# Side-chain changes in a minibinder against the antiterminator Rof

The target was Rof (Rho-off), a transcriptional antiterminator from Gammaproteobacteria.

Target sequence: MSDDNDDHYQAISCADYSRYEMWILHGQRLQLAWRDARGQEYIGLLQPLDLQSRSGQEFLIARPVSGGDTLHIRLDRILRCNPDET

The site centred on a helical stretch of Rof carrying acidic E21, hydrophobic M22, I24 and L25, and polar H26. Beside it lay a strand bearing L49, acidic D50 and L51.

Starting binder, 74 residues: GPPPEEVEVILRLPSGERLPYRATKADARRALRYLRKRGIGVEPEPLSPHAIELSLPDSASPADIAAILAIIER

Modelled complex:
Amino acid sequence: MSDDNDDHYQAISCADYSRYEMWILHGQRLQLAWRDARGQEYIGLLQPLDLQSRSGQEFLIARPVSGGDTLHIRLDRILRCNPDET
Amino acid sequence: GPPPEEVEVILRLPSGERLPYRATKADARRALRYLRKRGIGVEPEPLSPHAIELSLPDSASPADIAAILAIIER
């Protein structure tokens, strides 16, 4: 069994980071699938608001379009990301 | 064209005047963060892959405008 406590951050590519930057600046909603620190998976339509670096890790700051608190999603835990074309 | 770290930001003032600035993407994000913290509802409008327009509503005070300029003119 693999170790479920592996929390090592792996930086995403510069190209992907730049795509998030322009999606934020363009106000582009994203269909996102991600996991939390415990491995629980989520899917949602999110408004990306910012990128934040802390402790050597990088986070997408986003708000669910459906409502609720702003989310801080570690970039390497994003499983799928597509711009919402609706 | 502009360097890859930069974006053109057009500020549309409450007067309707449009002022162009060239900012880093990081500074443009800081300007958006300021507006969110102030409760000023601005959705950026994409003008091109490397340009946005920010339409500042009447609720943006002169002090808010000055703060935005201090961020993006650096």

From the binder's first helix, K25, A28, R29 and L32 lay against Rof L25, as did P44 from a loop and I52 from a strand. Binder R29 formed salt bridges with Rof E21 and D50, R36 hydrogen-bonded to the backbone of Rof L49, and binder P46 and S48 met Rof H26.

Each candidate was made from the best design so far, called the current lead, and compared with it. All changes were in the binder. Every structure and binding outcome here came from computation, not experiment.

## V7Y and I52Y

With V7Y and I52Y, predicted affinity fell sharply. Both positions lay in strands, with V7 grazing Rof M22 and L25 and I52 resting against L25. The candidate could not be placed reliably on Rof. The tyrosines may have crowded this patch, but neither was tested alone.

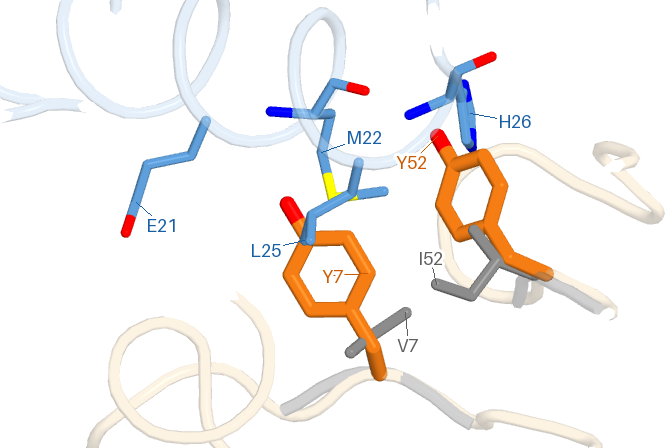
V7Y and I52Y overlaid on the earlier pose near Rof E21, M22, L25 and H26, with old side chains gray, new ones orange and target residues blue. These views use one predicted model apiece and draw its polar contacts as dashes; the text follows the consensus of the predictions, so the two can differ.

## P49L

P49L left the modelled interaction about the same and was not kept. Proline and leucine alike only brushed Rof M22 and H26 from this loop, so the larger side chain apparently added little. Binder K25 lost its hydrogen bond to Rof S18.

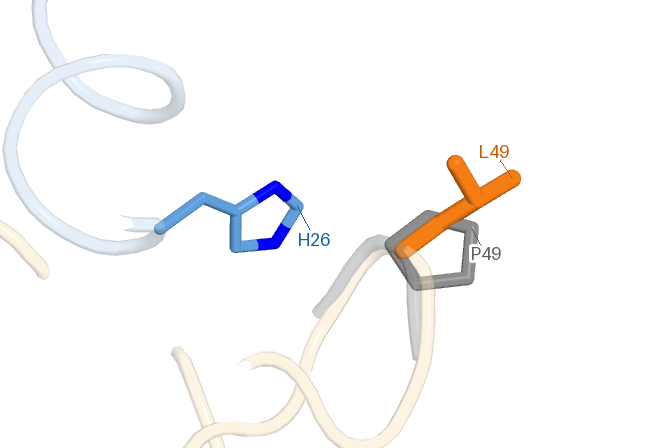
P49L beside Rof H26.

## R30E

The R30E candidate was predicted to bind better and became the current lead. Neither residue at this first-helix position kept contact with the target, and binder K25 lost its hydrogen bond to Rof S18, so the contacts did not explain the gain. Glutamate may have eased charge repulsion within an arginine-rich helix.

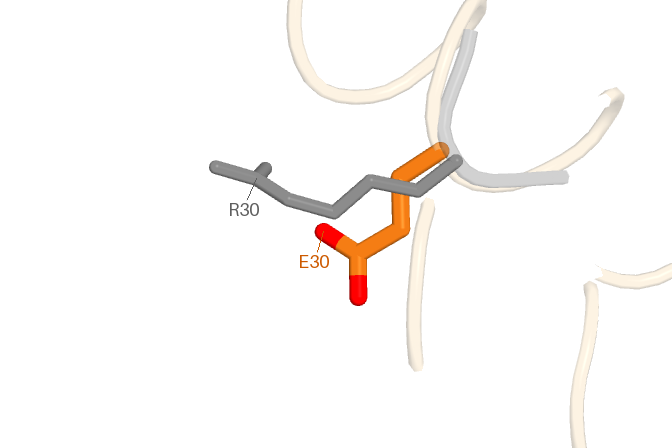
R30E, with no Rof residue close enough to draw.

## P3Y and P44W

Combining P3Y with P44W made the modelled interaction much weaker. Of these loop prolines, P3 had skimmed Rof S18, while P44 had sat against Rof L25. No dependable complex emerged. Tryptophan may have been too large for the space at P44, though P3Y could also have contributed.

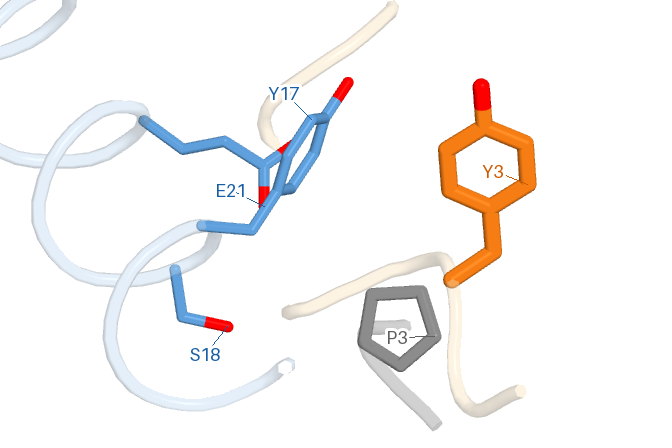
P3Y overlaid on the earlier pose near Rof Y17, S18 and E21.

## V7F

The predicted effect of V7F was strongly negative. Valine had made only glancing contact with Rof M22 and L25, a hydrophobic pair that could in principle suit phenylalanine. The candidate's binding position was uncertain, leaving no new contacts to explain the result.

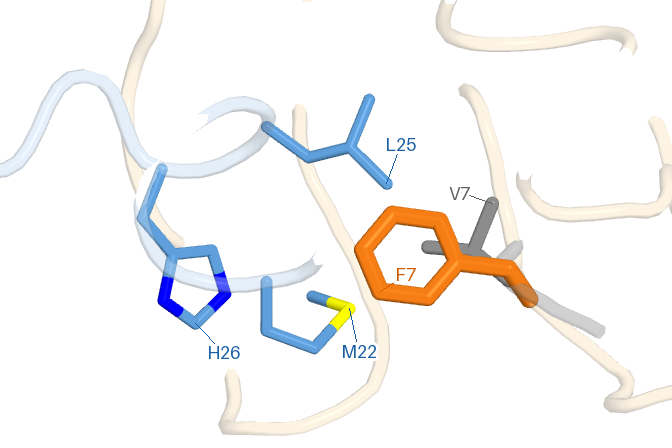
V7F overlaid on the earlier pose near Rof M22, L25 and H26.

## R36L

R36L made the design far less likely to bind, by the model. In the current lead, this first-helix arginine lay along Rof L49, hydrogen-bonded to its backbone and formed a salt bridge with Rof D50. Leucine could supply neither polar interaction, which probably explained why no reliable binding mode was found.

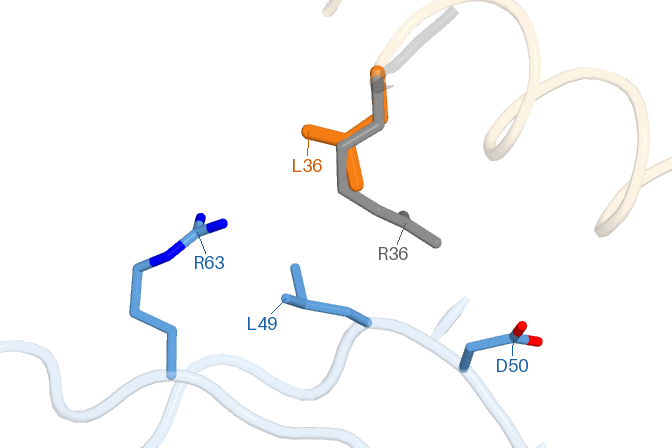
R36L near Rof L49, D50 and R63.

## P3Q and R33H

Predicted affinity fell with P3Q and R33H. Q3 stayed peripheral, grazing Rof C14 as well as S18. On the first helix, R33 had formed a salt bridge with Rof D50, which the shorter, mostly neutral histidine scarcely reached. Binder R36 also lost its bridge to D50. Lost charge pairing was the likelier cause, although the changes were not separated.

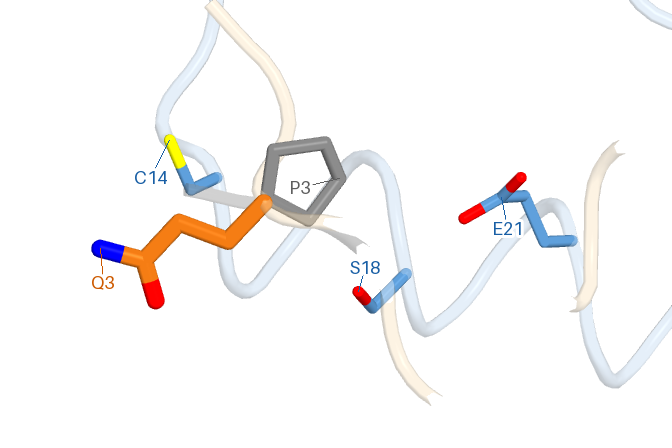
P3Q near Rof C14, S18 and E21.

## P2E and A28Q

The candidate carrying P2E and A28Q was predicted to bind far worse. Loop residue P2 had made no lasting target contact, whereas A28 had sat directly against Rof L25. The model gave no trustworthy placement. Glutamine may not have fitted where alanine's methyl group did, but its share of the loss was not isolated.

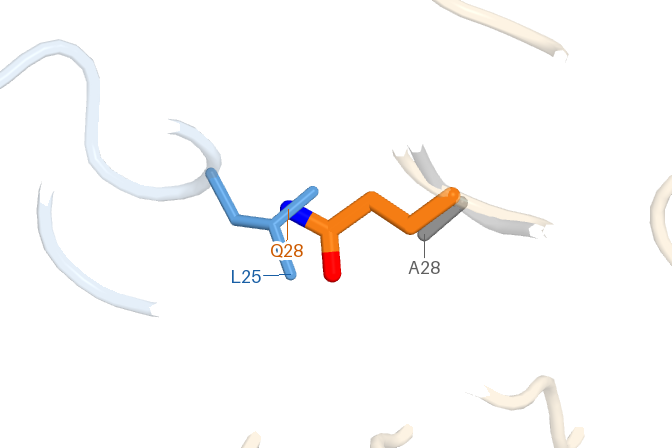
A28Q overlaid on the earlier pose beside Rof L25.

## P44L

P44L weakened the modelled interaction greatly. Proline had rested on Rof L25, and with leucine the binder found no well-defined position. Hydrophobicity alone therefore seemed insufficient here, and the loop may have depended on proline's compact ring and restricted backbone.

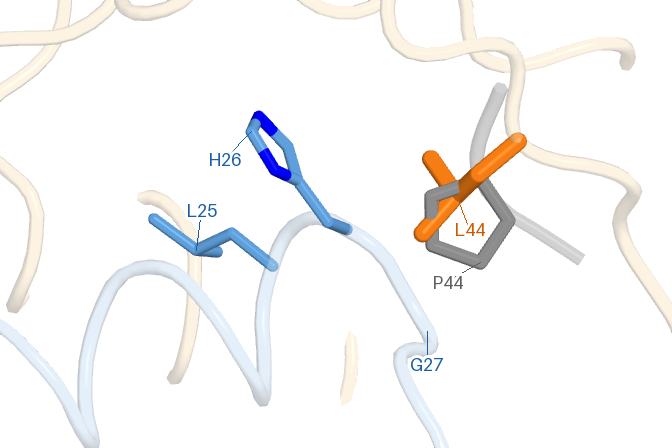
P44L overlaid on the earlier pose near Rof L25, H26 and G27.

## P3M and V7F

With P3M and V7F together, predicted affinity rose, and both joined R30E in the current lead. F7 settled against Rof L25, which valine had only grazed, while M3 gave up proline's faint contact with Rof S18.

The surrounding interface shifted too. Binder R29 gained close contact with Rof E21, binder P44 reached Rof G27, and the backbone hydrogen bond to Rof H26 passed from binder S48 to P49. Binder A28 and R29 eased away from Rof L25 and I24, respectively. Since V7F alone had been strongly unfavorable, its effect depended on position 3. Replacing that proline perhaps gave the chain freedom to accommodate the ring.

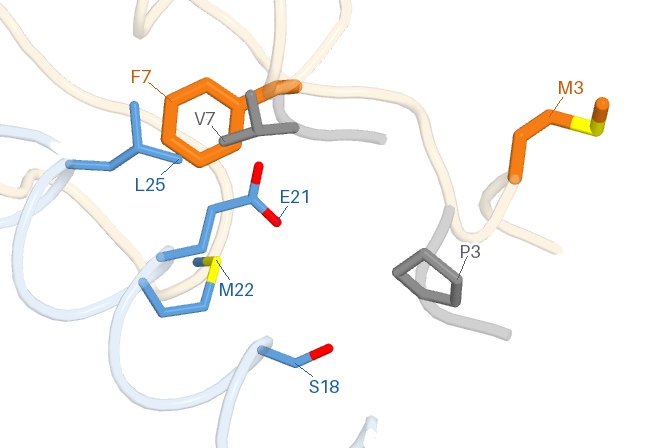
V7F and P3M near Rof S18, E21, M22 and L25.

## I68V

I68V had a negative predicted effect. Neither residue at this second-helix position made steady contact with the target, yet binder R29 lost a hydrogen bond to the backbone of Rof L51. The smaller side chain may have loosened the binder's own packing and shifted the interface indirectly.

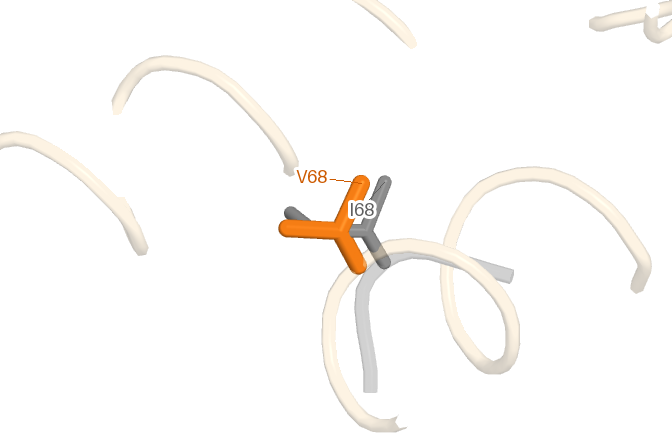
I68V, with no Rof residue near enough to show.

## A28L and R29E

A28L with R29E lowered predicted affinity steeply. A28 had only skimmed Rof L25, but R29 had lain against Rof E21, L25 and L51, paired with E21 and D50, and hydrogen-bonded to the L51 backbone. No credible complex was obtained. A glutamate between those acids would probably be repelled, and leucine's bulk may have added to the cost.

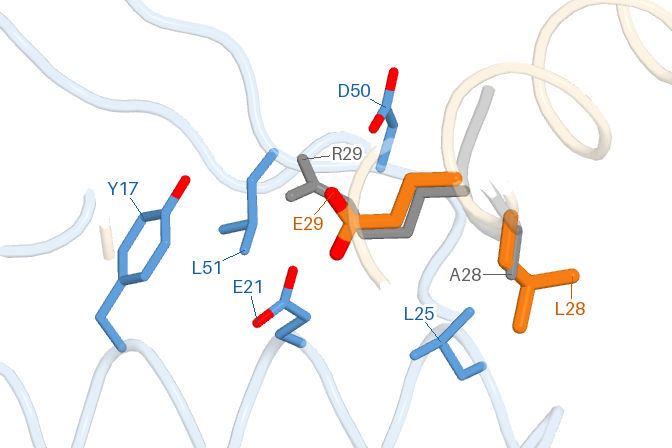
R29E and A28L overlaid on the earlier pose near Rof Y17, E21, L25, D50 and L51.

## E5P and I52L

By the model, E5P and I52L left the design much less likely to bind. Loop residue E5 had no persistent target contact, and I52 lightly touched Rof L25 and H26. These sparse contacts did not explain why the candidate lacked a reliable placement. Either a stiffer loop or altered side-chain branching in the strand could have disturbed the binder's shape.

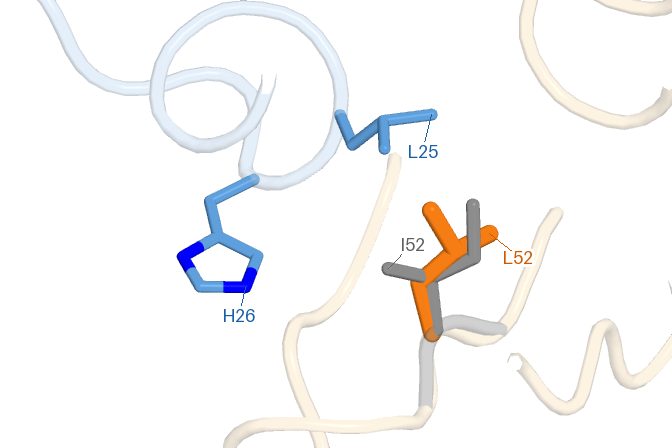
I52L overlaid on the earlier pose near Rof L25 and H26.

## K25E and P49Q

The modelled interaction became far weaker with K25E and P49Q. K25 had lain against Rof E21 and L25, and P49 had made a backbone hydrogen bond to Rof H26. The new binding arrangement was unresolved. Negative charge beside E21 was a plausible cause, though the loop change could also have mattered.

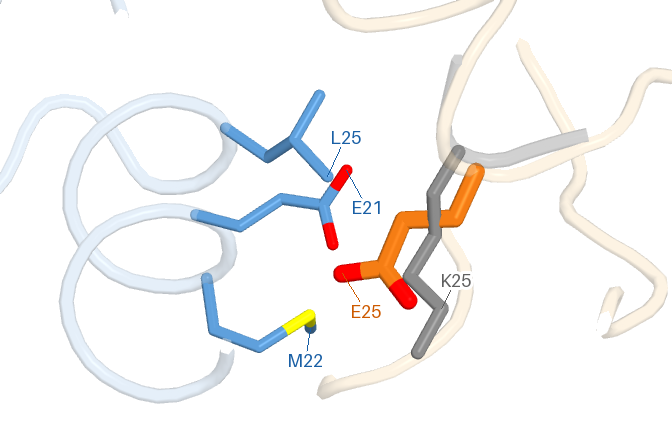
K25E overlaid on the earlier pose near Rof E21, M22 and L25.

## P44Y

The P44Y candidate was predicted to bind much worse. Proline had fitted against Rof L25 and G27, whereas tyrosine yielded no dependable complex. As with leucine, this suggested a need for a small, rigid residue where the target helix gave way to a loop.

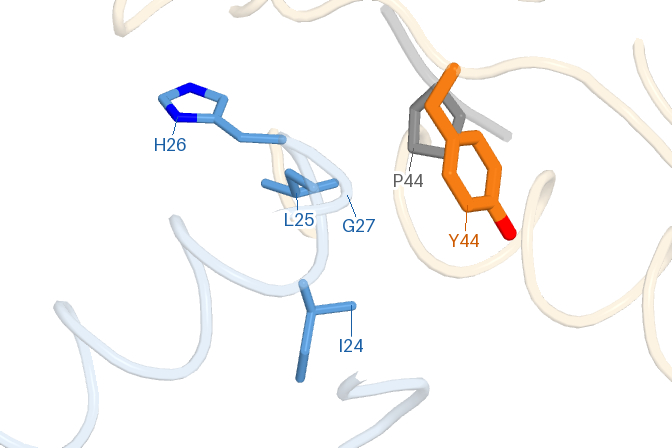
P44Y overlaid on the earlier pose near Rof I24, L25, H26 and G27.

## K25Y and P44K

Together, K25Y and P44K had a large negative predicted effect. Y25 kept lysine's contacts with Rof E21 and L25 and added M22, but carried no positive charge. K44 merely brushed Rof I24 through G27, where proline had fitted closely against L25 and G27.

Binder A28 regained Rof L25, and binder S48 and I52 engaged Rof H26, while binder R36 no longer lay against Rof L49. The added contacts apparently could not offset the loss of the proline, the charge at position 25, or both.

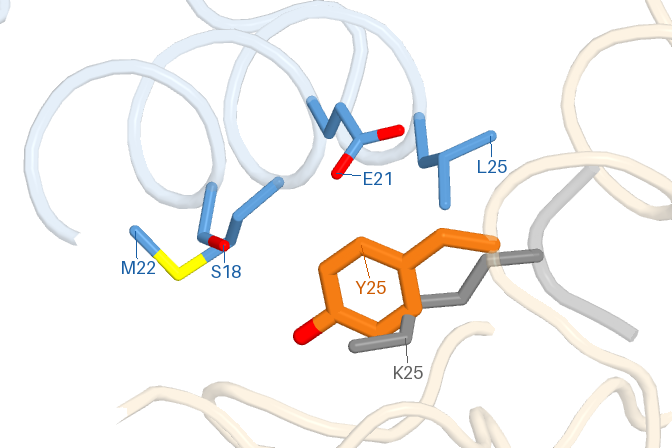
K25Y near Rof S18, E21, M22 and L25.

## K25Q

Predicted affinity dropped with K25Q. Glutamine stayed against Rof L25 but lost lysine's contact with Rof E21. This isolated change suggested that a long, positive side chain suited the position beside that acid, even without a salt bridge.

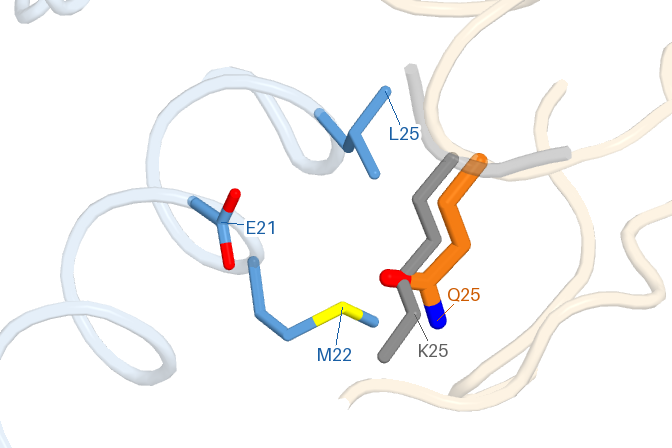
K25Q near Rof E21, M22 and L25.

## P44I and P49R

P44I and P49R made binding far less likely, by the model. P44 had contacted Rof L25 and G27, and P49 had supplied the backbone hydrogen bond to Rof H26. With both prolines gone, the binder could not be positioned with confidence. This matched the other replacements of P44, although P49R was not tested separately.

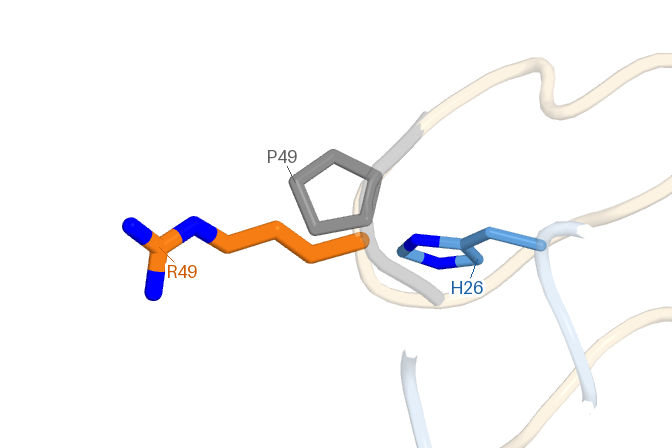
P49R overlaid on the earlier pose beside Rof H26.

## L69R and I72L

L69R and I72L strengthened the modelled interaction, and both were kept. Neither second-helix position held a target contact before or after, but binder F7 now lay against Rof M22 as well as L25. A small adjustment within the binder may have seated the ring better, though neither change could be credited alone.

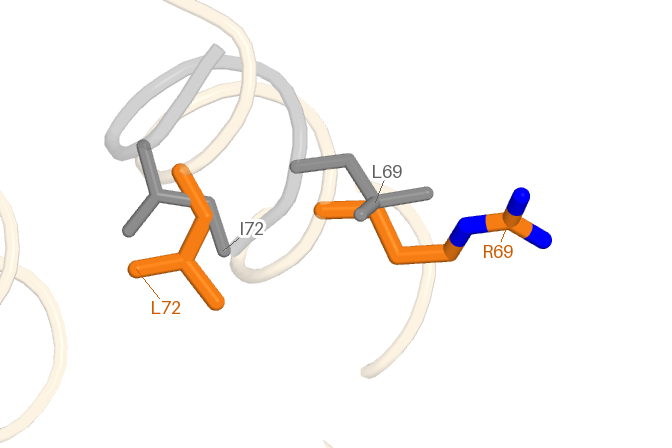
L69R and I72L, with no Rof residue close enough to draw.

## R30E, P3M, V7F, L69R and I72L combined

The best design overall carried R30E, P3M, V7F, L69R and I72L. It was predicted to bind far better than the start, and its interface was modelled with confidence.

Final binder: GPMPEEFEVILRLPSGERLPYRATKADAREALRYLRKRGIGVEPEPLSPHAIELSLPDSASPADIAAIRAILER

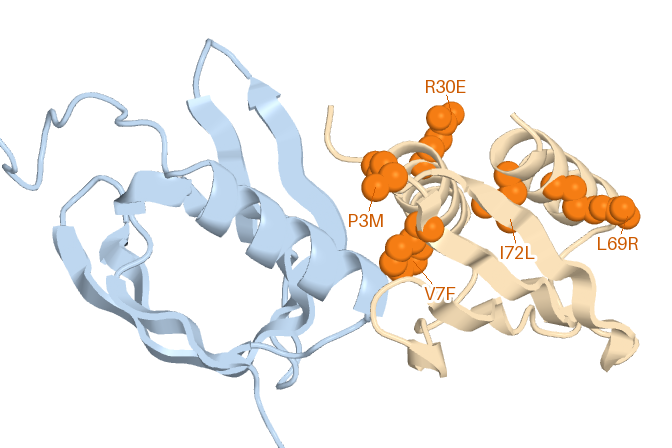
The final complex, with Rof pale blue, the binder pale orange and side chains that differ from the start as orange spheres.

## What the predictions favored against Rof

The predictions favored a close hydrophobic fit around Rof L25, supplied by binder F7, L32 and P44 and the aliphatic stems of K25 and R29. Phenylalanine at position 7 also covered Rof M22, but was favorable only in designs carrying P3M. Binder P44, P46 and P49 enclosed Rof H26, the last through a backbone hydrogen bond.

They also favored long, positive side chains facing the target's acids: lysine at binder position 25 beside Rof E21, arginine at 29 bridging E21 and D50, and arginines at 33 and 36 pairing with D50. Positions without target contact mattered as well, with gains from R30E and the L69R and I72L pair, and a loss from I68V.

The clearest things to avoid, by the model, were replacing binder P44 and removing or reversing the positive charges facing Rof E21 and D50. Larger residues at binder position 28 and replacements of I52 also appeared unfavorable, although that evidence came only from paired changes.